# Design review: a nanobody against the Spo0A C-terminal domain

The target is the sporulation initiation factor Spo0A C-terminal domain protein from Ruminococcus.

Target sequence: MKKISEEELYMDITRILTALCFKKKYTGYRYVRDAVRFAVQQEQCGGISKHIYPLIAKQNGISSAAVESGIRSAIHKAWKLSDSSTKQELFGVYGQPEQRTPSNSEFVYTIADKLACTGNINEFPKC

Starting nanobody, numbered sequentially along the chain: QVQLQESGGGLVQAGDSLRLSCAASGRPISLFWMGWFRQAPGKEREFVAASSYKTYYADSVKGRFTISRNNAKNTVYLQMNSLKPEDTAVYYCVATVYVPPPLVGLPEKWAYWGQGTQVTVSS

This is the structural model for those sequences.
């Protein structure tokens, strides 16, 4: 199991998404939260579409395409609203002014990498 | 983005207690890891305490210092009991959106810093 408790992981993800101006009432919000949680918990690096979207789709009774679209929409909305200092703190060069909205994979795995650094960074698979 | 202002420092004698306050403005502290560092003359900045879901302390202050926060007042506190001359330093309030727990002691992981408040503990 991970070195961080499930409760701590949930709270840390929630704080990060709130700091990036995600709104909890958006359907895509919980898809992003779950995608990050699954990315932290994965033992093997795989594509987000191969491993994560199907899990979320099954849990919600929708297609993987609807999951992808919901995540993309939520990230796009939040990225427009978030300030550059928070973006830069969490995403580095991707958080600079004029940077495009990160892809679902870039967003999810960047956050998951930060959360997995509770132990050993070299043990977290990069995709 | 968030501004931090420390207060409550001063000159005290060994064994005394002192409470530092850190008033935050700009954004709610509920969004942040909050913490305290200190720097004695001629030394590197040293981690003291951090607050997130739970609290973290440097070994040198554990049992004597307590970090707490009041989200409604947007304020973080450091209660310092049983002060020693070795606690003499400038104390800095710090904040960041996220820091992995093993890395809380690294000053570069903390995005926001206050100006510092002097604590002097005499014998």
């Amino acid at each position: 199991m991970k070195k961080i408790s499930e409760e701590e992981l949930y709270m840390d993800i929630t704080r990060i998404l709130t700091a990036l101006c995600f709104k909890k009432k958006y359907t895509g919000y919980r898809y992003v939260r779950d995608a990050v949680r699954f990315a932290v918990q994965q033992e093997q690096c795989g594509g987000i579409s191969k491993h994560i979207y199907p899990l979320i789709a099954k849990q919600n009774g929708i297609s993987s395409a609807a999951v992808e679209s919901g995540i993309r929409s939520a990230i796009h909305k939040a990225w427009k609203l978030s300030d550059s200092s928070t973006k830069q703190e969490l995403f580095g060069v991707y958080g600079q002014p004029e940077q495009r909205t990160p892809s679902n994979s870039e967003f999810v795995y960047t956050i998951a990498d930060k959360l997995a650094c509770t132990g050993n960074i070299n043990e977290f698979p990069k995709c | 983005q968030v501004q931090l202002q420390e207060s409550g420092g001063g000159l005290v004698q060994a064994g005394d207690s002192l409470r530092l306050s850190c008033a935050a403005s700009g954004r709610p502290i509920s969004l942040f890891w909050m913490g305290w560092f200190r720097q004695a003359p001629g030394k590197e900045r040293e981690f003291v305490a951090a607050s997130s879901y739970k609290t973290y302390y440097a070994d040198s202050v554990k049992g004597r210092f307590t970090i707490s926060r009041n989200n409604a007042k947007n304020t973080v506190y450091l209660q310092m009991n049983s002060l020693k001359p070795e606690d003499t330093a400038v104390y800095y309030c710090v904040a960041t959106v996220y820091v992995p727990p093993p890395l809380v002691g690294l000053p570069e992981k903390w995005a926001y810093w206050g100006q510092g408040t002097q604590v002097t503990v005499s014998s």

Every structure and binding effect described here is inferred by computation, and none has been measured.

## CDR2 and its neighboring loops

The first design swaps Y53W in CDR2, and predicted binding is essentially unchanged. Tryptophan rests against the target's E8 and M11 just as tyrosine does, so the larger ring appears to add little. The binder's P102 picks up a contact with target C117, but the starting sequence remains the template, the running best on which each new design is built.

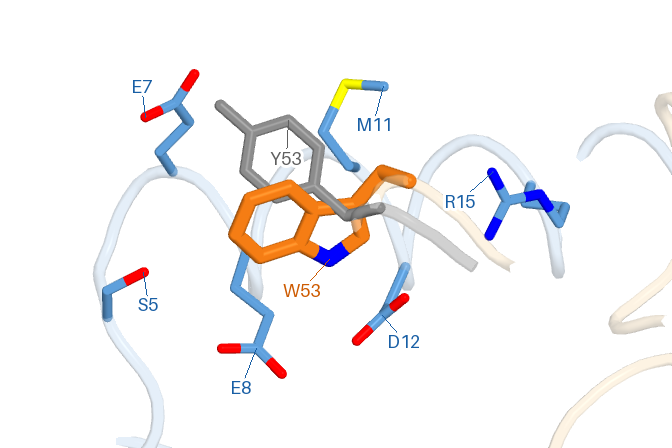
Y53W near target E8, M11 and D12, with the old side chain in gray, the new one in orange and target residues in blue. The close-ups each come from a single predicted structure, whose polar contacts are dashed; a bond that most other predictions lack is treated as absent in the text.

Y53F together with V104L in CDR3 is predicted to be harmless, with no real gain. Phenylalanine keeps the contacts with target E8 and M11, suggesting that the tyrosine hydroxyl is dispensable. Neither valine nor leucine at 104 settles against the target, although the binder's Y98 now reaches target T118. The template stays as it is.

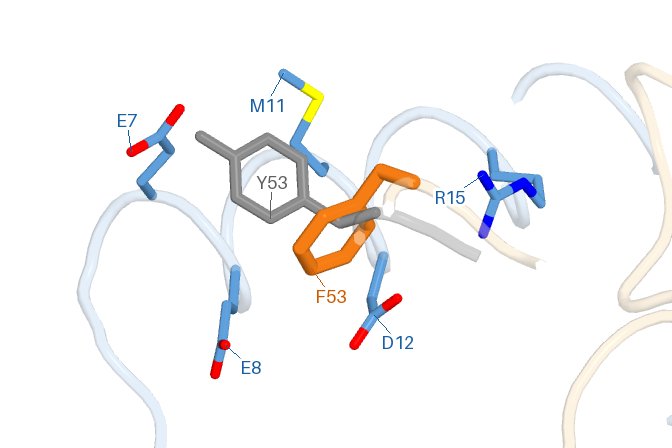
Y53F beside target E7, E8 and M11.

Combining F32M in CDR1, Y53F and V97S in CDR3 ranks far lower, and the nanobody can no longer be placed reliably. In the template, F32 only grazes target R15, whereas V97 nestles among target I16, A19, E89 and L90 and hydrogen-bonds to E89 through its backbone. A small polar serine would suit that largely hydrophobic site poorly. V97S is therefore the likeliest cause, though it is not tested alone.

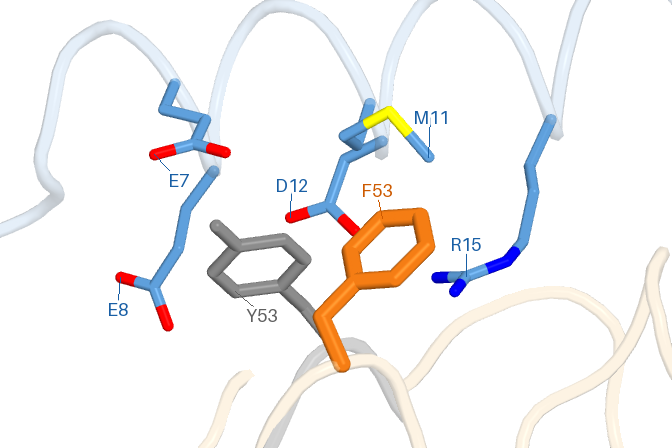
Y53F overlaid on the template's pose, near target E8, M11 and D12.

With W33I in CDR1, Y53F and T96G in CDR3, predicted binding is stronger. Isoleucine lies against target R15, where tryptophan only brushes D12 and R15, and F53 holds the usual contacts with target E8 and M11. Glycine gives up the threonine's hydrogen bond to target E89, and the binder's K54 loses its salt bridge with target E8. In exchange, the CDR3 backbone gains hydrogen bonds from V97 to target R15 and from Y98 to target E89. Smaller side chains may let the loop seat more closely, but no swap can take sole credit. All three enter the template.

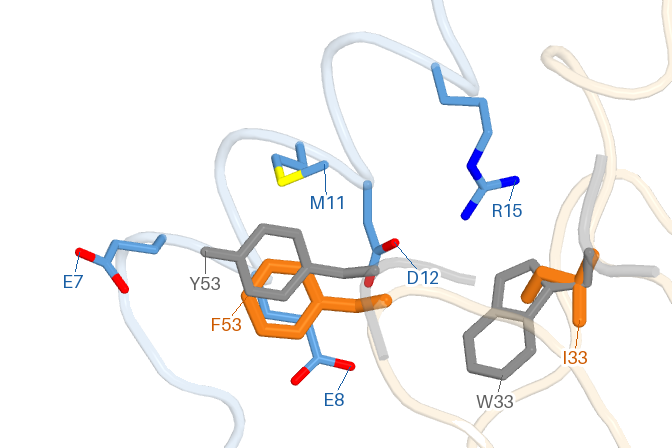
Y53F and W33I, shown with target E8, M11, D12 and R15.

## The middle of CDR3 and the start of CDR1

L103Q in CDR3 is predicted to stabilize the complex and is carried forward. Neither side chain makes a lasting contact with the target, so the contacts do not explain the gain. A polar residue may simply suit this spot in the loop better than leucine.

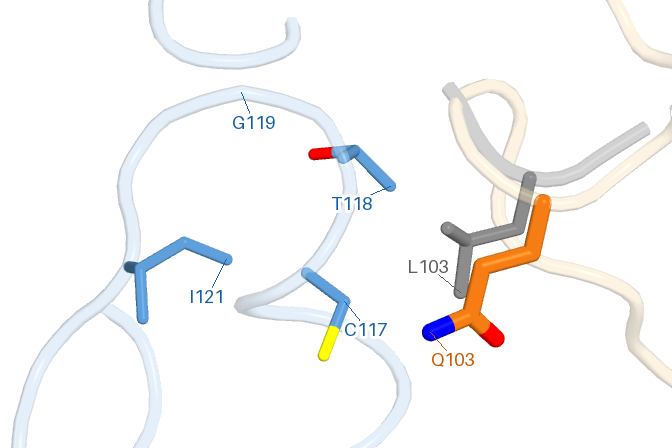
L103Q with target C117, T118, G119 and I121.

The CDR1 swap I29L leaves the ranking about where it is. Both residues stay clear of the target, and exchanging one aliphatic shape for another seems to matter little here. The template keeps isoleucine.

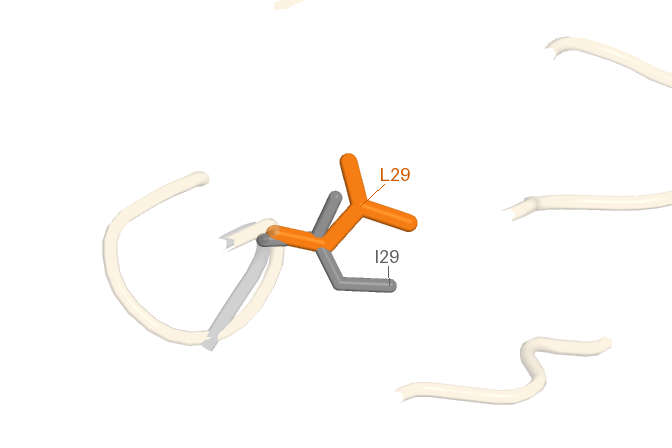
I29L, with no target residue near enough to be drawn.

Next door, P28A is predicted to be neither helpful nor harmful. Position 28 is also off the interface, and CDR1 appears to tolerate losing the proline's rigidity. A hydrogen bond appears elsewhere, between the binder's Y98 and target T118, without improving the result. The template is unchanged.

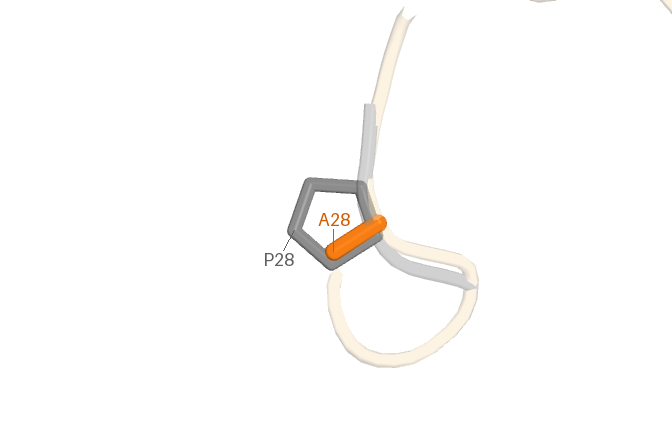
P28A, with no target residue within drawing range.

P100I in CDR3 is predicted to destabilize the complex severely, leaving no dependable bound structure. The template's proline sits against target C117 and opens a run of three prolines. Isoleucine is also hydrophobic, but it is bulkier and does not lock the backbone, so the loop probably depends on proline's shape or stiffness. The swap is dropped.

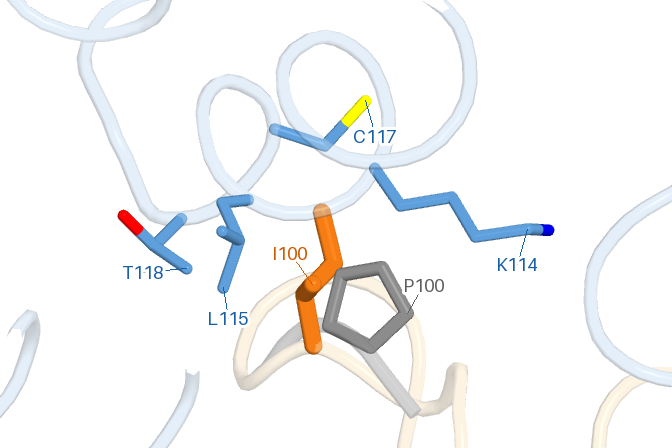
P100I superimposed on the template's pose, beside target K114, L115, C117 and T118.

## Position 53 and the stem of CDR3

F53W makes predicted binding weaker. By this stage the template's phenylalanine touches target E7 as well as E8 and M11. Tryptophan keeps E8 and M11 and adds a hydrogen bond to target D12, but it loses E7, and the binder's I33 comes away from target R15. Since tryptophan matches tyrosine in the starting sequence, its cost seems to depend on the surroundings: the larger ring may disturb the fit of this later template. F53 stays.

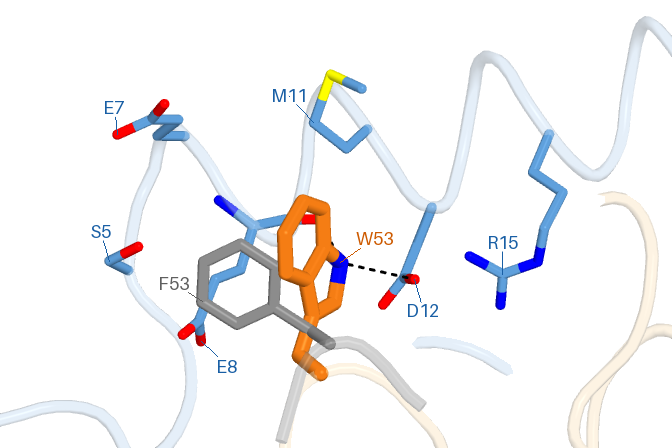
F53W among target E7, E8, M11, D12 and R15.

A design carrying F53Y, G96V and Q103L also ranks lower and is set aside. Tyrosine retains target E8 and M11 but not E7. Valine presses against target E89, which glycine only skims, and leucine comes just within reach of target C117. The binder's Y112 also loses its close packing with target S85. Q103L reverses a swap that is predicted to help on its own, so it may account for some of the decline, but the three effects cannot be separated.

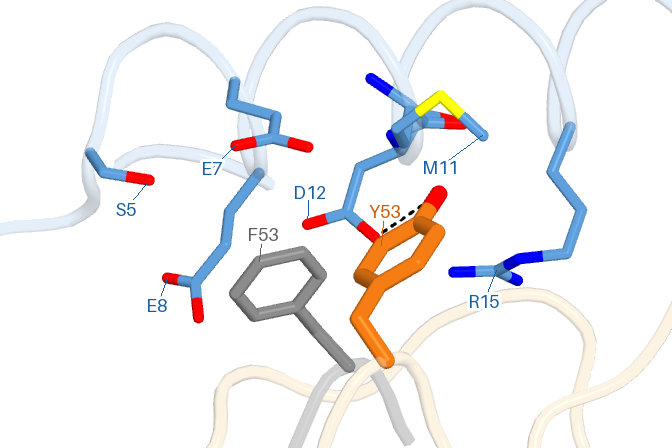
F53Y near target E7, E8 and M11.

## CDR1 and the flanks of the interface

For S30P in CDR1, predicted binding is much weaker, and no convincing complex forms. The serine makes only glancing contact with target R15, too little to explain so large a change. Proline restricts the backbone and removes an amide hydrogen, so it may distort the loop that presents the binder's R27 and L31 to the target. Serine is retained.

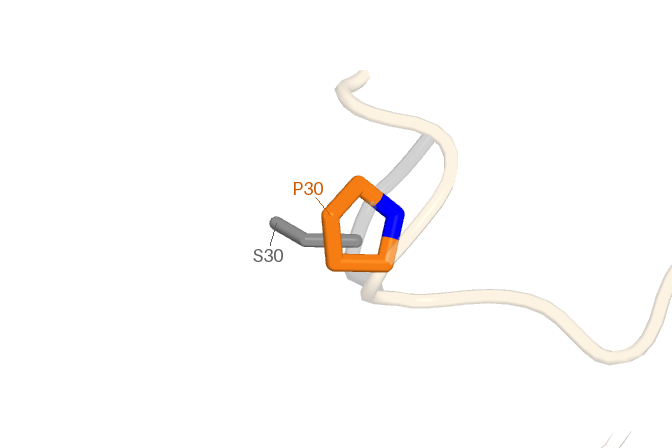
S30P, with no target residue close enough to appear.

F32D, V97A and Y112E together are predicted to be very harmful, and the binding position becomes uncertain. Aspartate puts a charge in place of a ring that lies at the edge of target R15. Alanine would fill less of the site that V97 occupies between target I16, A19 and L90. Glutamate replaces a tyrosine that both leans on and hydrogen-bonds to target S85, and it may bring negative charge near target E89. Any of these could contribute, and none is kept.

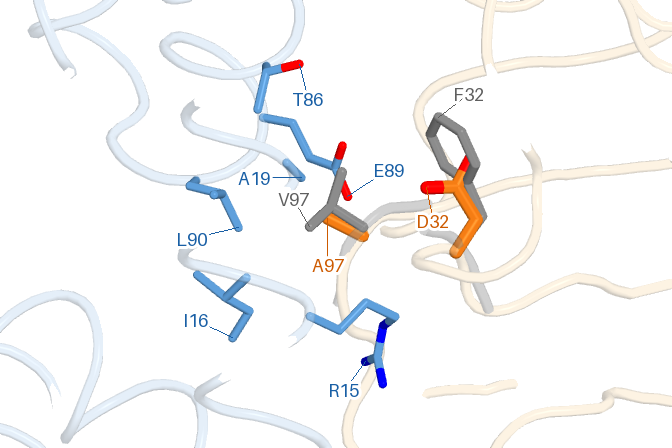
V97A and F32D laid over the template's pose, with target R15, I16, A19, E89 and L90.

Pairing P28A with V104L ranks higher, and this design becomes the template. A28 stays away from the target, but L104 reaches target I121, which the shorter valine does not. The framework residue F47 joins it there, suggesting a small hydrophobic cluster. The binder's K54 regains its salt bridge with target E8 and P100 meets target K114, while I33 loses contact with target R15. P28A alone makes no difference on the same template, which points to the leucine or to the pairing. V104L brings no gain in its earlier appearance beside Y53F, so its value probably depends on the other swaps.

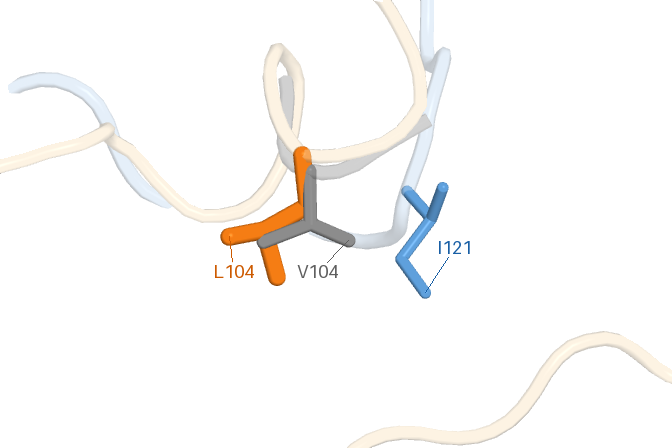
V104L next to target I121.

F53N with Y112T is predicted to destabilize the complex, so the template stands. Asparagine keeps only target M11 from the E7, E8 and M11 patch that the ring covers, and threonine does not replace the tyrosine's hydrogen bond to target S85. Elsewhere the binder loses the contacts of F47 with target I121 and of P100 with target K114, along with the backbone hydrogen bond from Y98 to target E89. A new contact between L31 and target A19 does not compensate. Shortening both aromatics plausibly loosens the fit, though their shares are unknown.

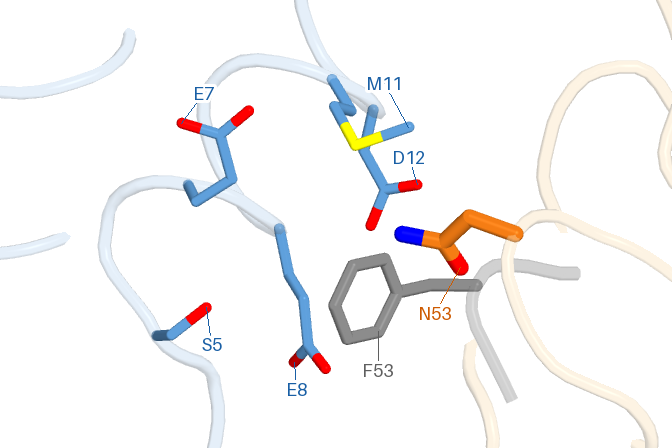
F53N alongside target E7, E8 and M11.

The combination of S30L in CDR1, Y56R in CDR2 and P101A in CDR3 ranks much lower, with no trustworthy placement on the target. All three original residues make only light contacts: S30 with target R15, Y56 with target E8, and P101 with the target loop around C117 and I121. Those contacts hardly explain the result. A change in loop shape is one possibility, and the swaps are discarded.

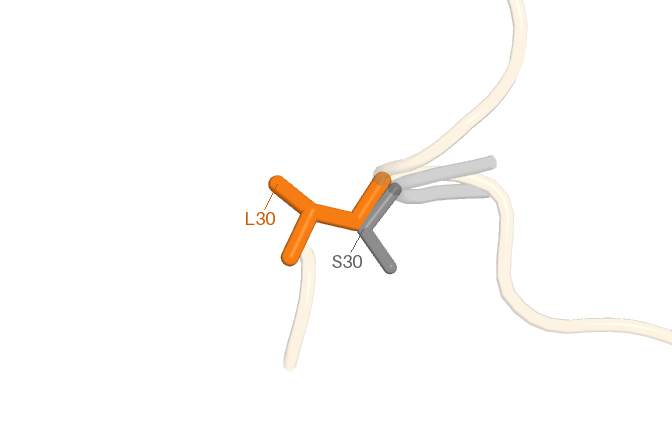
S30L overlaid on the template's pose, with no target residue near enough to show.

R27Y in CDR1 plus L104Y greatly weakens predicted binding, again leaving the arrangement of the complex unresolved. R27 hydrogen-bonds to target T86 and to the backbone of target A19, a pattern that a rigid, uncharged tyrosine is unlikely to copy. At 104, tyrosine may be too large for the leucine's place against target I121. Either swap could be responsible, and neither is adopted.

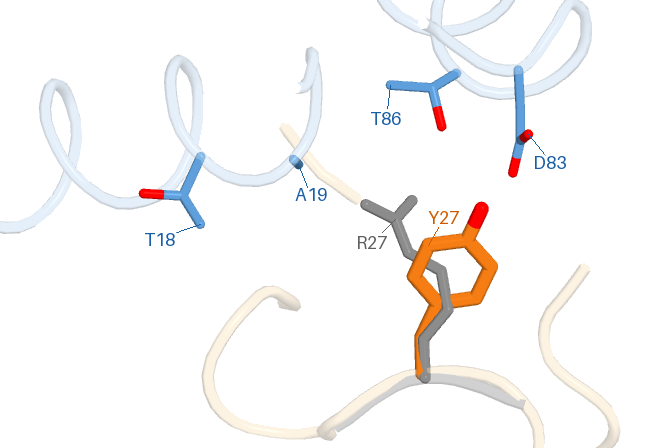
R27Y set onto the template's pose, near target T18, A19, D83 and T86.

## The whole interface

The best design overall carries P28A, W33I, Y53F, T96G, L103Q and V104L. It ranks far higher than the starting nanobody, and its interface is predicted with confidence.

Final sequence: QVQLQESGGGLVQAGDSLRLSCAASGRAISLFIMGWFRQAPGKEREFVAASSFKTYYADSVKGRFTISRNNAKNTVYLQMNSLKPEDTAVYYCVAGVYVPPPQLGLPEKWAYWGQGTQVTVSS

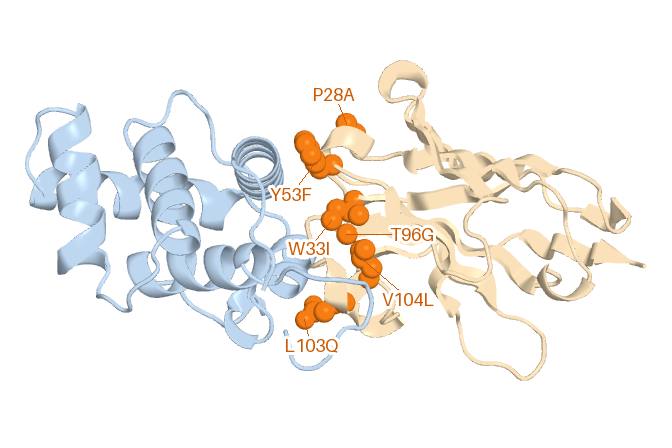
The final complex, with the target in pale blue, the binder in pale orange and side chains that differ from the start as orange spheres.

The predictions favor a binder centered on CDR3. V97 supplies a compact hydrophobic side chain between target I16, A19 and L90, and Y98 lays an aromatic ring against target D12, I16, K114 and L115. Backbone hydrogen bonds tie this stretch to target R15 and E89. Prolines at 100 and 102 meet the target loop around C117, while L104 and F47 offer hydrophobic surfaces to target I121.

Around that core, the favored design has phenylalanine at 53 over target E7, E8 and M11, with lysine at 54 pairing with E8. Arginine at 27 hydrogen-bonds to target A19 and T86, leucine at 31 covers target T18, and tyrosine at 112 reaches target S85. The predictions prefer glutamine to leucine at 103, while support for I33 and G96 comes only from combined swaps.

The clearest things to avoid, by prediction, are proline at 30, isoleucine at 100 and, on the improved template, tryptophan at 53. Shrinking V97, replacing F32, P101 or R27, removing the rings at 53 and 112, and putting tyrosine at 104 all look risky too, although each appears only alongside other swaps.